User: How does this antibody Fv sit on its target, the Escherichia coli lipoprotein YghG?

Starting design: VH: EVQLVESGGGLVQPGRSLRLSCTASGFDLDFQYIDWVRQAPGKGLEWVAEIRTKVRGYHTEYAESVKGRFTISRDDSKSIVYLQMNSLRTEDTALYYCTRDMGVFGPFSQGNTFVVWGKGTTVTVSS VL: DIQMTQSPSSVSASVGDRVTITCRASQSISDYLNWYQQKPGKAPKLLIYKANNLQSGVPSRFSGSGSGTDFTLTISSLQPEDFASYFCQQEYSSPVTFGGGTKVEME

Target: CASHNENASLLAKKQAQNISQNLPIKSAGYTLVLAQSSGTTVKMTIISEAGTQTTQTPDAFLTSYQRQMCADPTVKLMITEGINYSITINDTRTGNQYQRKLDRTTCGIVKA

A model of the two together, with the target as the first chain:
């Protein structure tokens, strides 16, 4: 049946709600401001604000973030359950947008 | 409204046991780390124990002063975290707070940031 | 274990005063330091996380600074509701440890 996909959608919604309870959160000049679910995707929105120092470019920050999240046991379990993450940085000074998708392929998660 | 409510405190003799409860409401406990922090009368704060989530294997950690005597556990279906306190000593006398940890989330959080606190429940260990 | 030493243990101040509280870690904790406020008879409340990030809903008169071993909480213009105890706490490593607290009281 399709119950696995329905479970993944519920988990994505619960995960987004859990993350949202602690927002906004700042790190290294980036602020995570929003977490939402859409189907089985957890959508996370990060901003880089004018007037704050960032120690990494948006691409470097996303690469570091991807590495850390893909190593996290909770994220690994969620991806195994059919969830994926869409992480977007909006640079409010320039209007440029940077994005990463975390799923089984991009995190290198191999079925046992 | 996000709340944590502690219960089960009281007056007990040394060597006896008590079980504290922390009831969560207004949020989904399933994805939250919960800690106990205590405060002896007129003293500062002392971390006691932590329990992590199901996906983290319900991993627990304890302060050295309570290790072997206290056990933290959770029942996510009831939204309750317990602290079983055995072999109580007079130095365990304190107001016991249940706290919600921010959790571990990439570069934004390493955990150990206590964002929600209950009102506490008083444990008095006295002859 | 990482010991956290706060000073002063108490300070007497008047409304409008600038109040500075310091916290010293026994080893470098980078910027992994939090500050809490505790009013009499109440639970602690998070003010600042990761040394200098103001928690949502906390007035801008509160600020934090420092890294490594030495950290400071500053109240730029003390208000009547700011008379309370303040605690630092390191989030760098287990076990979690708190400073001994600083009581800010009316002069």
């Amino acid at each position: 049946c399709a119950s696995h996909n329905e479970n993944a959608s519920l988990l994505a919604k619960k995960q987004a709600q859990n993350i949202s309870q602690n927002l906004p959160i700042k790190s290294a000049g980036y602020t995570l401001v929003l977490a939402q679910s859409s189907g089985t995707t957890v959508k996370m929105t990060i901003i880089s604000e004018a007037g704050t120092q960032t120690t990494q470019t948006p691409d470097a920050f996303l690469t570091s973030y991807q590495r850390q999240m893909c190593a996290d046991p909770t994220v690994k379990l969620m991806i195994t359950e059919g969830i994926n993450y869409s992480i977007t940085i909006n640079d409010t000074r320039t209007g440029n947008q940077y994005q990463r998708k975390l799923d089984r392929t991009t995190c290198g998660i191999v079925k046992a | 409204e996000v709340q944590l409510v502690e219960s089960g405190g009281g007056l007990v003799q040394p060597g006896r046991s008590l079980r504290l409860s922390c009831t969560a409401s207004g949020f989904d406990l399933d994805f939250q780390y919960i800690d106990w922090v205590r405060q002896a009368p007129g003293k500062g704060l002392e971390w006691v124990a932590e329990i992590r989530t199901k996906v983290r294997g319900y991993h627990t950690e304890y302060a050295e002063s309570v290790k072997g005597r206290f056990t933290i556990s959770r029942d996510d279906s009831k939204s309750i975290v317990y602290l079983q306190m055995n072999s109580l000593r007079t130095e365990d006398t304190a107001l016991y707070y249940c706290t919600r940890d921010m959790g571990v989330f990439g570069p934004f959080s390493q955990g150990n940031t206590f964002v929600v606190w209950g009102k506490g429940t008083t444990v008095t260990v006295s002859s | 274990d990482i010991q956290m030493t706060q000073s002063p243990s108490s300070v007497s101040a008047s409304v409008g005063d600038r109040v500075t509280i310091t916290c010293r870690a026994s080893q470098s904790i980078s910027d992994y330091l939090n500050w809490y406020q505790q009013k009499p008879g109440k639970a602690p409340k998070l003010l600042i996380y990761k040394a200098n990030n103001l928690q949502s809903g906390v007035p801008s008169r509160f600020s934090g600074s420092g890294s490594g071993t030495d950290f400071t909480l500053t109240i730029s213009s003390l208000q009547p509701e700011d008379f309370a105890s303040y605690f630092c706490q390191q989030e760098y490593s287990s076990p979690v440890t708190f400073g001994g607290g600083t009581k800010v009281e009316m002069e």

Model: Its CDR-H3 loop lies between target helices and strands. VH Phe108 nestles among target residues including Ile25, Tyr30, Leu32, Ile46, Phe61 and Tyr65, while VH Phe105 meets target Ile19 and Met69. CDR-H1 reaches target Lys14 and Asn18, CDR-H2 covers the area around target Pro73, and VL Tyr49 rests against target Ile25.

Numbering is sequential along each chain, and residues without a VH or VL label are the target's. Every structure and binding outcome here is computed rather than measured.

User: Would VH p.Phe105Lys leave it binding any differently?

Model: Yes, far more weakly, by prediction. The phenylalanine lies against Ile19 and Met69, whereas the lysine candidate cannot be placed reliably. Burying a charge in that nonpolar patch is probably costly. The starting design remains the reference.

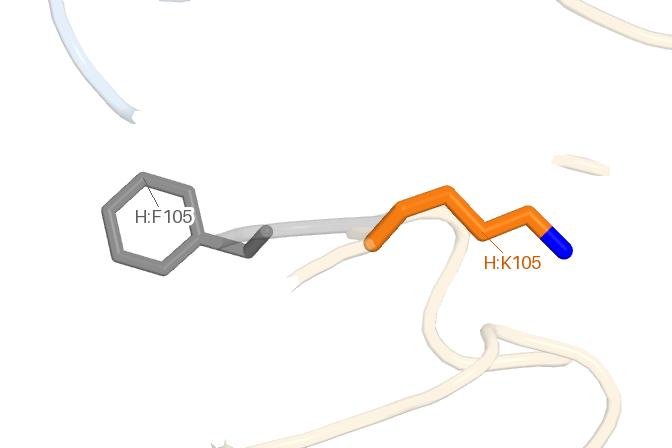
VH p.Phe105Lys is overlaid without target residues; close-ups show old side chains in gray, new ones in orange and any target residues in blue. Throughout, dashed lines are the polar contacts of just the one model drawn; the text counts only contacts that most of the models share.

User: Do VH p.Gln32Arg, VH p.Val104Gly and VL p.Asn52Ser make it a weaker binder?

Model: No, a slightly stronger one is predicted. VH Arg32 keeps the glutamine's hydrogen bond to Asn18 and adds one to that residue's backbone. The other two positions make no lasting contact before or after. Arginine's reach may help, though its effect is not isolated. All three swaps enter the reference.

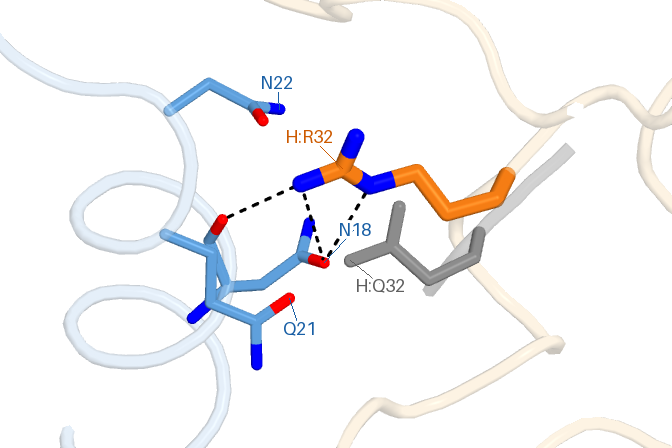
VH p.Gln32Arg is shown with target Asn18, Gln21 and Asn22.

User: Should I prioritize VH p.Gly106His with VL p.Ser56Gln?

Model: No, predicted binding falls sharply, so the reference stands. VH Gly106 only grazes Tyr65 and Gln68, as VL Ser56 does Pro24, and the candidate has no dependable docked arrangement. The loop may need glycine's small size or flexibility, but either swap could be responsible.

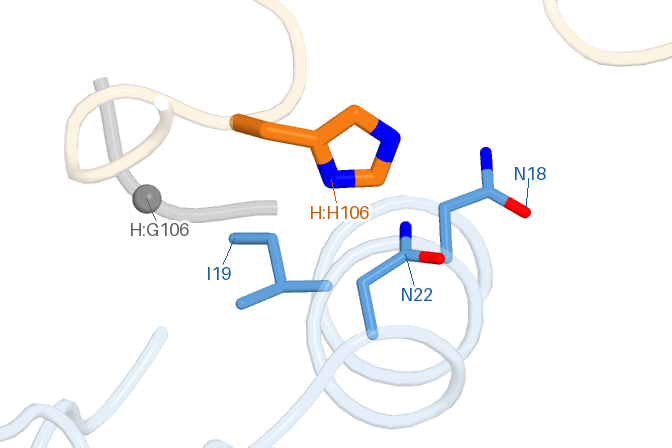
VH p.Gly106His is overlaid near target Asn18, Ile19 and Asn22.

User: Would you expect VH p.Gly26Thr and VH p.Gly103Gln to destabilise the complex?

Model: No, its predicted stability stays about the same. VH Thr26 retains a hydrogen bond to Gln21 through its backbone, which needs no particular side chain. VH Gln103 brushes Ile19, Asn22 and Ile25, where glycine brushes only Asn22. Neither seems to add much, and neither is kept.

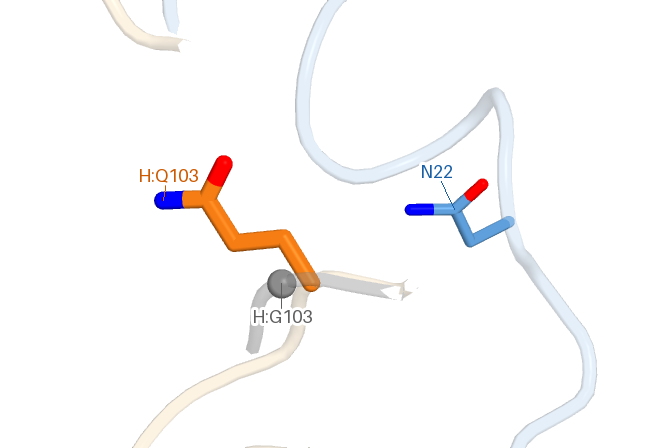
VH p.Gly103Gln is shown with target Asn22.

User: What is your best estimate for VH p.Arg56Tyr, VH p.Met102Ile and VH p.Pro107Asn together?

Model: They preserve binding, by this prediction. VH Tyr56 stays against Pro73 but gives up arginine's salt bridge to Asp72, and VH Ile102 loses a backbone hydrogen bond to Asn22. VH Asn107 adds hydrogen bonds to Gln68. Gains and losses may cancel, and the reference is unchanged.

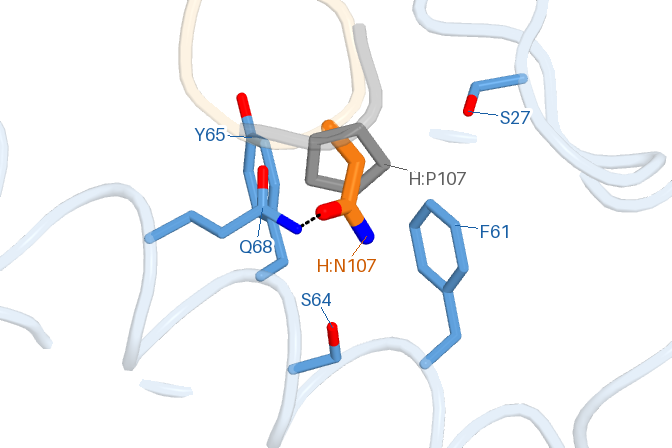
VH p.Pro107Asn is shown with target Ser27, Phe61, Tyr65 and Gln68.

User: Would VH p.Arg32Lys with VH p.Met102Arg bind any differently from the reference?

Model: Yes, slightly more weakly in the model, so both are set aside. VH Lys32 keeps the bond to the Asn18 backbone but trades the other Asn18 bond for one to Gln21. VH Arg102 repeats methionine's contacts with Asn22 and Ile25. These contacts do not clearly explain the small decline.

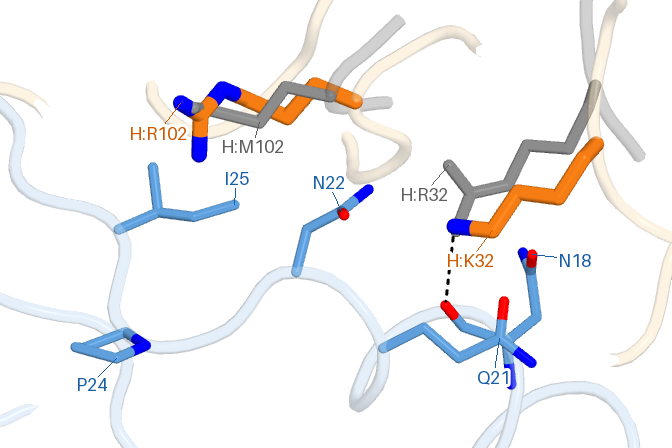
VH p.Arg32Lys and VH p.Met102Arg are shown with target Asn18, Gln21, Asn22 and Ile25.

User: Do VH p.Phe27Thr, VH p.Phe31His and VH p.Val55Thr make it a weaker binder?

Model: Yes, it is predicted to be far weaker. In the reference, VH Phe31 touches Asn18 and Met78, VH Val55 meets Pro73, Thr74 and Leu77, and VH Phe27 skims Gln21. The candidate finds no convincing fit. Making all three more polar may remove hydrophobic support, though no single swap can be blamed. None is kept.

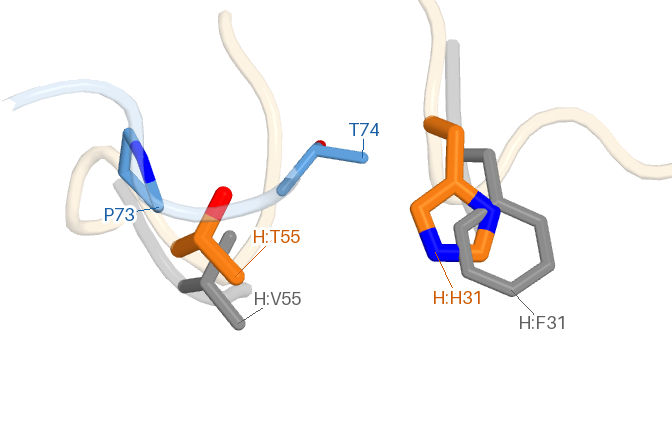
VH p.Phe31His and VH p.Val55Thr are overlaid near target Pro73 and Thr74.

User: Should I prioritize VH p.Pro107Asp?

Model: Yes, predicted binding rises, and this becomes the reference. Aspartate keeps proline's backbone bond to Ser27 and its contact with Phe61. It exchanges packing against Tyr65 and Gln68 for backbone and side-chain hydrogen bonds to Gln68. VH Phe105 also gains a backbone bond to Tyr65. Unlike proline, aspartate has a backbone NH and a polar side chain, which plausibly anchor the loop well enough to outweigh a lost salt bridge between VH Asp28 and Lys14.

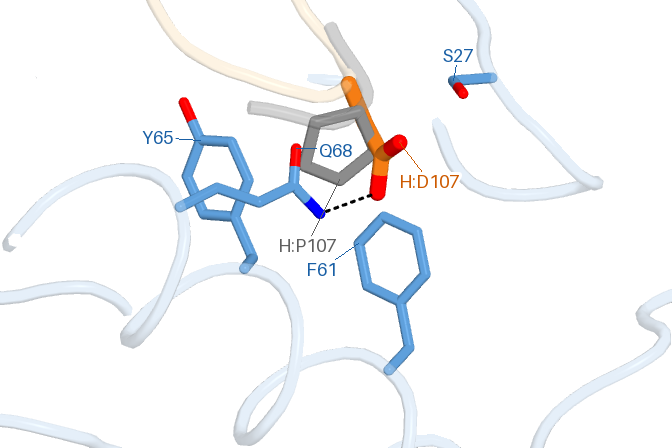
VH p.Pro107Asp is shown with target Ser27, Phe61, Tyr65 and Gln68.

User: Would you expect VH p.Arg56Tyr with VH p.Asp107Pro to destabilise the complex?

Model: No, modelled stability is about the same. The salt bridge to Asp72 and the hydrogen bonds to Gln68 disappear, while packing against Pro73 persists. Since proline alone fares worse than aspartate, tyrosine may be compensating, though its contacts do not show how. The reference stays.

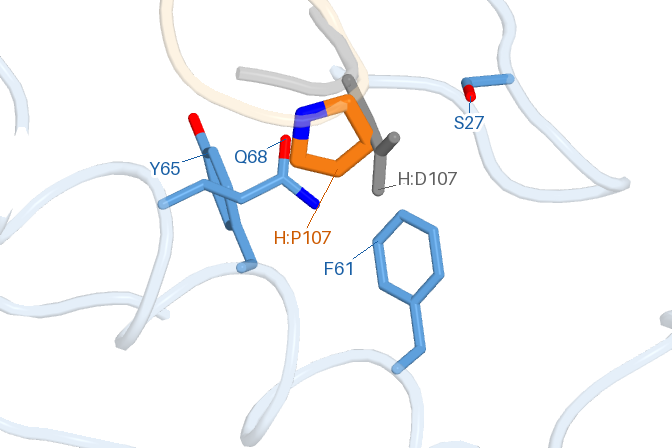
VH p.Asp107Pro is shown with target Ser27, Phe61, Tyr65 and Gln68.

User: Does VH p.Arg56Tyr with VH p.Ser109Asp strengthen, weaken or preserve binding?

Model: It strengthens binding, by this computed estimate, and both swaps join the reference. VH Tyr56 again rests on Pro73 without the salt bridge, and VH position 109 has no lasting contact with either side chain. Aromatic rings often sit well on proline, but the contacts neither explain the gain nor assign it to one swap.

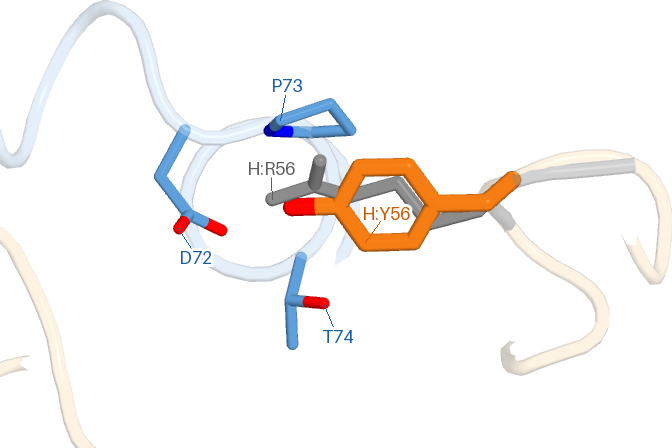
VH p.Arg56Tyr is shown with target Asp72, Pro73 and Thr74.

User: Would VH p.Phe105Thr, VH p.Asp107Pro and VH p.Gln110Asn change how it binds?

Model: It probably binds more weakly, though the prediction is uncertain. VH Phe105 now spans Gln15, Ile19, Met69, Asp72, Thr74 and Val75, whereas threonine reaches only Ile19, Tyr65 and Met69. Proline forfeits the Gln68 hydrogen bonds, and VH position 110 stays peripheral. Either loss could matter, and the reference holds.

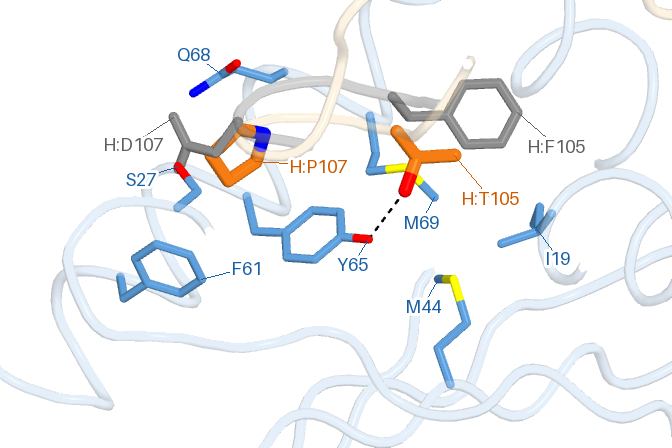
VH p.Phe105Thr and VH p.Asp107Pro are shown with target Ile19, Ser27, Phe61, Tyr65, Gln68 and Met69.

User: Do VH p.Gly104Val, VH p.Phe105Ile and VH p.Asp107Pro make it a weaker binder?

Model: Yes, weaker by prediction, so none is kept. VH Val104 gains contact with Ile25, but VH Ile105 loses the ring's contacts with Gln15, Ile19 and Thr74, and proline again drops the Gln68 bonds. The new packing apparently cannot make up the difference.

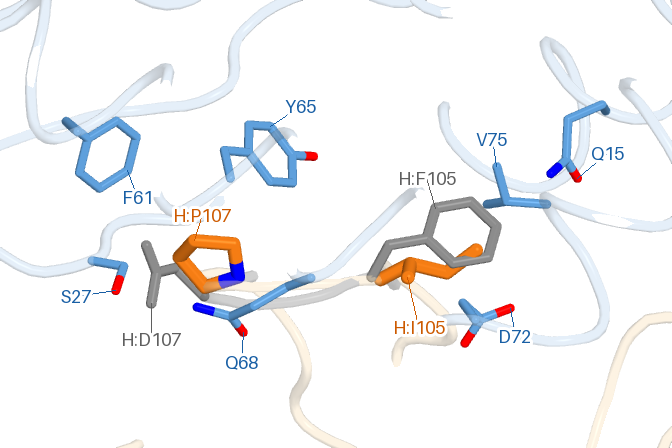
VH p.Phe105Ile and VH p.Asp107Pro are shown with target Gln15, Tyr65, Gln68, Asp72 and Val75.

User: Should I prioritize VH p.Phe105Val by itself?

Model: No, predicted binding falls steeply, and the reference stands. Valine touches much of the same patch but loses Asp72 and the backbone bond to Tyr65. VH Asp107 also loses Phe61 and its backbone bonds to Ser27 and Gln68. This suggests the larger ring both fills the site and holds the neighbouring loop in place.

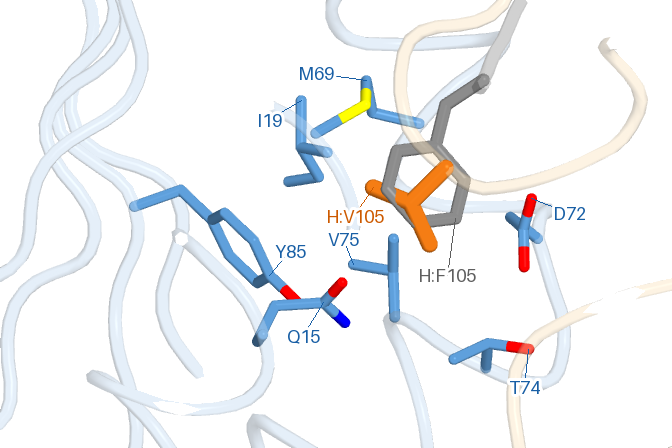
VH p.Phe105Val is shown with target Gln15, Ile19, Met69, Asp72, Thr74 and Val75.

User: Would you expect VH p.Arg32Tyr to destabilise the complex?

Model: Yes, the modelled complex is less stable, so arginine stays. Tyrosine retains the hydrogen bonds to Asn18 and Asn22 and adds one to Gln21, so its own contacts do not explain the decline. The missing positive charge may matter, as may VH Phe31 losing contact with Met78.

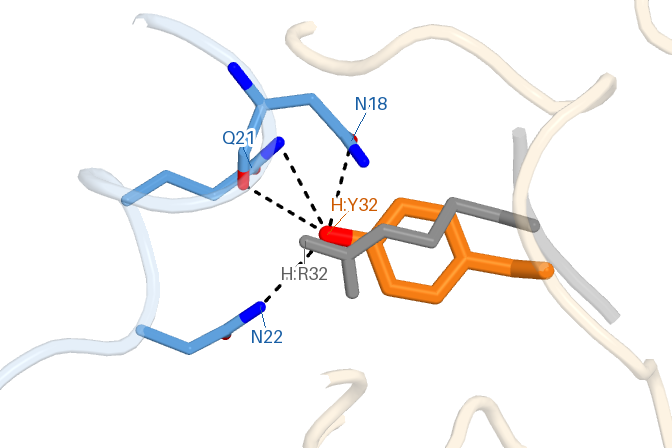
VH p.Arg32Tyr is shown with target Asn18, Gln21 and Asn22.

User: What is your best estimate for VH p.Phe27Tyr with VH p.Phe105Arg?

Model: They weaken predicted binding greatly, and neither is kept. VH Phe27 only skims Gln21, while VH Phe105 is closely surrounded, and the candidate has no trustworthy placement. As with lysine, a charge beside Ile19 and Met69 is the likelier culprit, although this pair does not isolate it.

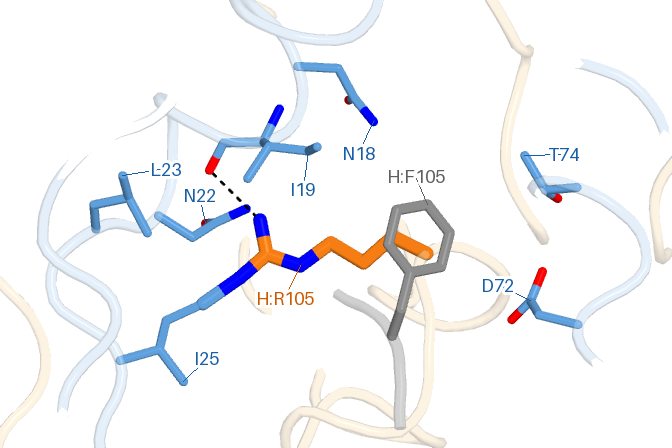
VH p.Phe105Arg is overlaid near target Asn18, Ile19, Asn22, Asp72 and Thr74.

User: Which design comes out best overall?

Model: It is the one carrying VH p.Gln32Arg, VH p.Arg56Tyr, VH p.Val104Gly, VH p.Pro107Asp, VH p.Ser109Asp and VL p.Asn52Ser. It is predicted to bind far better than the starting design, with moderate confidence in its interface.

Final design: VH: EVQLVESGGGLVQPGRSLRLSCTASGFDLDFRYIDWVRQAPGKGLEWVAEIRTKVYGYHTEYAESVKGRFTISRDDSKSIVYLQMNSLRTEDTALYYCTRDMGGFGDFDQGNTFVVWGKGTTVTVSS VL: DIQMTQSPSSVSASVGDRVTITCRASQSISDYLNWYQQKPGKAPKLLIYKASNLQSGVPSRFSGSGSGTDFTLTISSLQPEDFASYFCQQEYSSPVTFGGGTKVEME

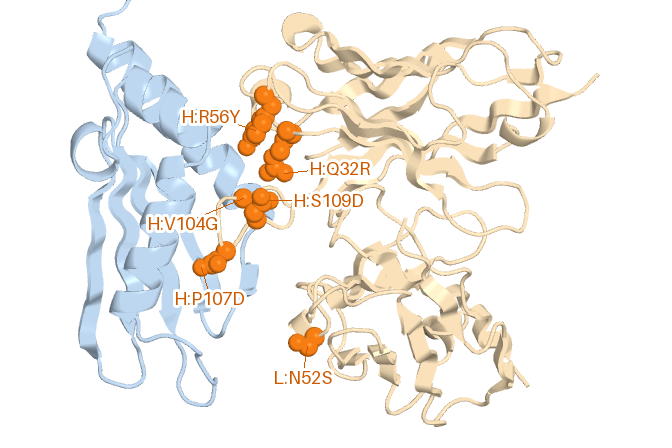
The final complex shows the target in pale blue, the binder in pale orange and side chains that differ from the start as orange spheres.

User: What does this target want from a binder?

Model: The predictions favor an aromatic core in CDR-H3. VH Phe105 fills the patch around Ile19, Met69 and Val75, and VH Phe108 contacts the broad one around Leu32, Phe61 and Tyr65, although no candidate varies it. Between them, aspartate is favored over proline at VH position 107, where it hydrogen-bonds to Gln68.

Around that core, VH Arg32 and the unvaried VH Arg100 bond to the polar stretch of Asn18, Gln21 and Asn22, while VH Phe31 and VH Val55 supply nonpolar packing. VH Tyr56, against Pro73, is favored together with VH Asp109.

The predictions argue against smaller or positively charged side chains at VH position 105, and against tyrosine at VH position 32. On the evidence of combined swaps only, they also discourage enlarging VH Gly106 or making VH Phe27, VH Phe31 and VH Val55 polar together.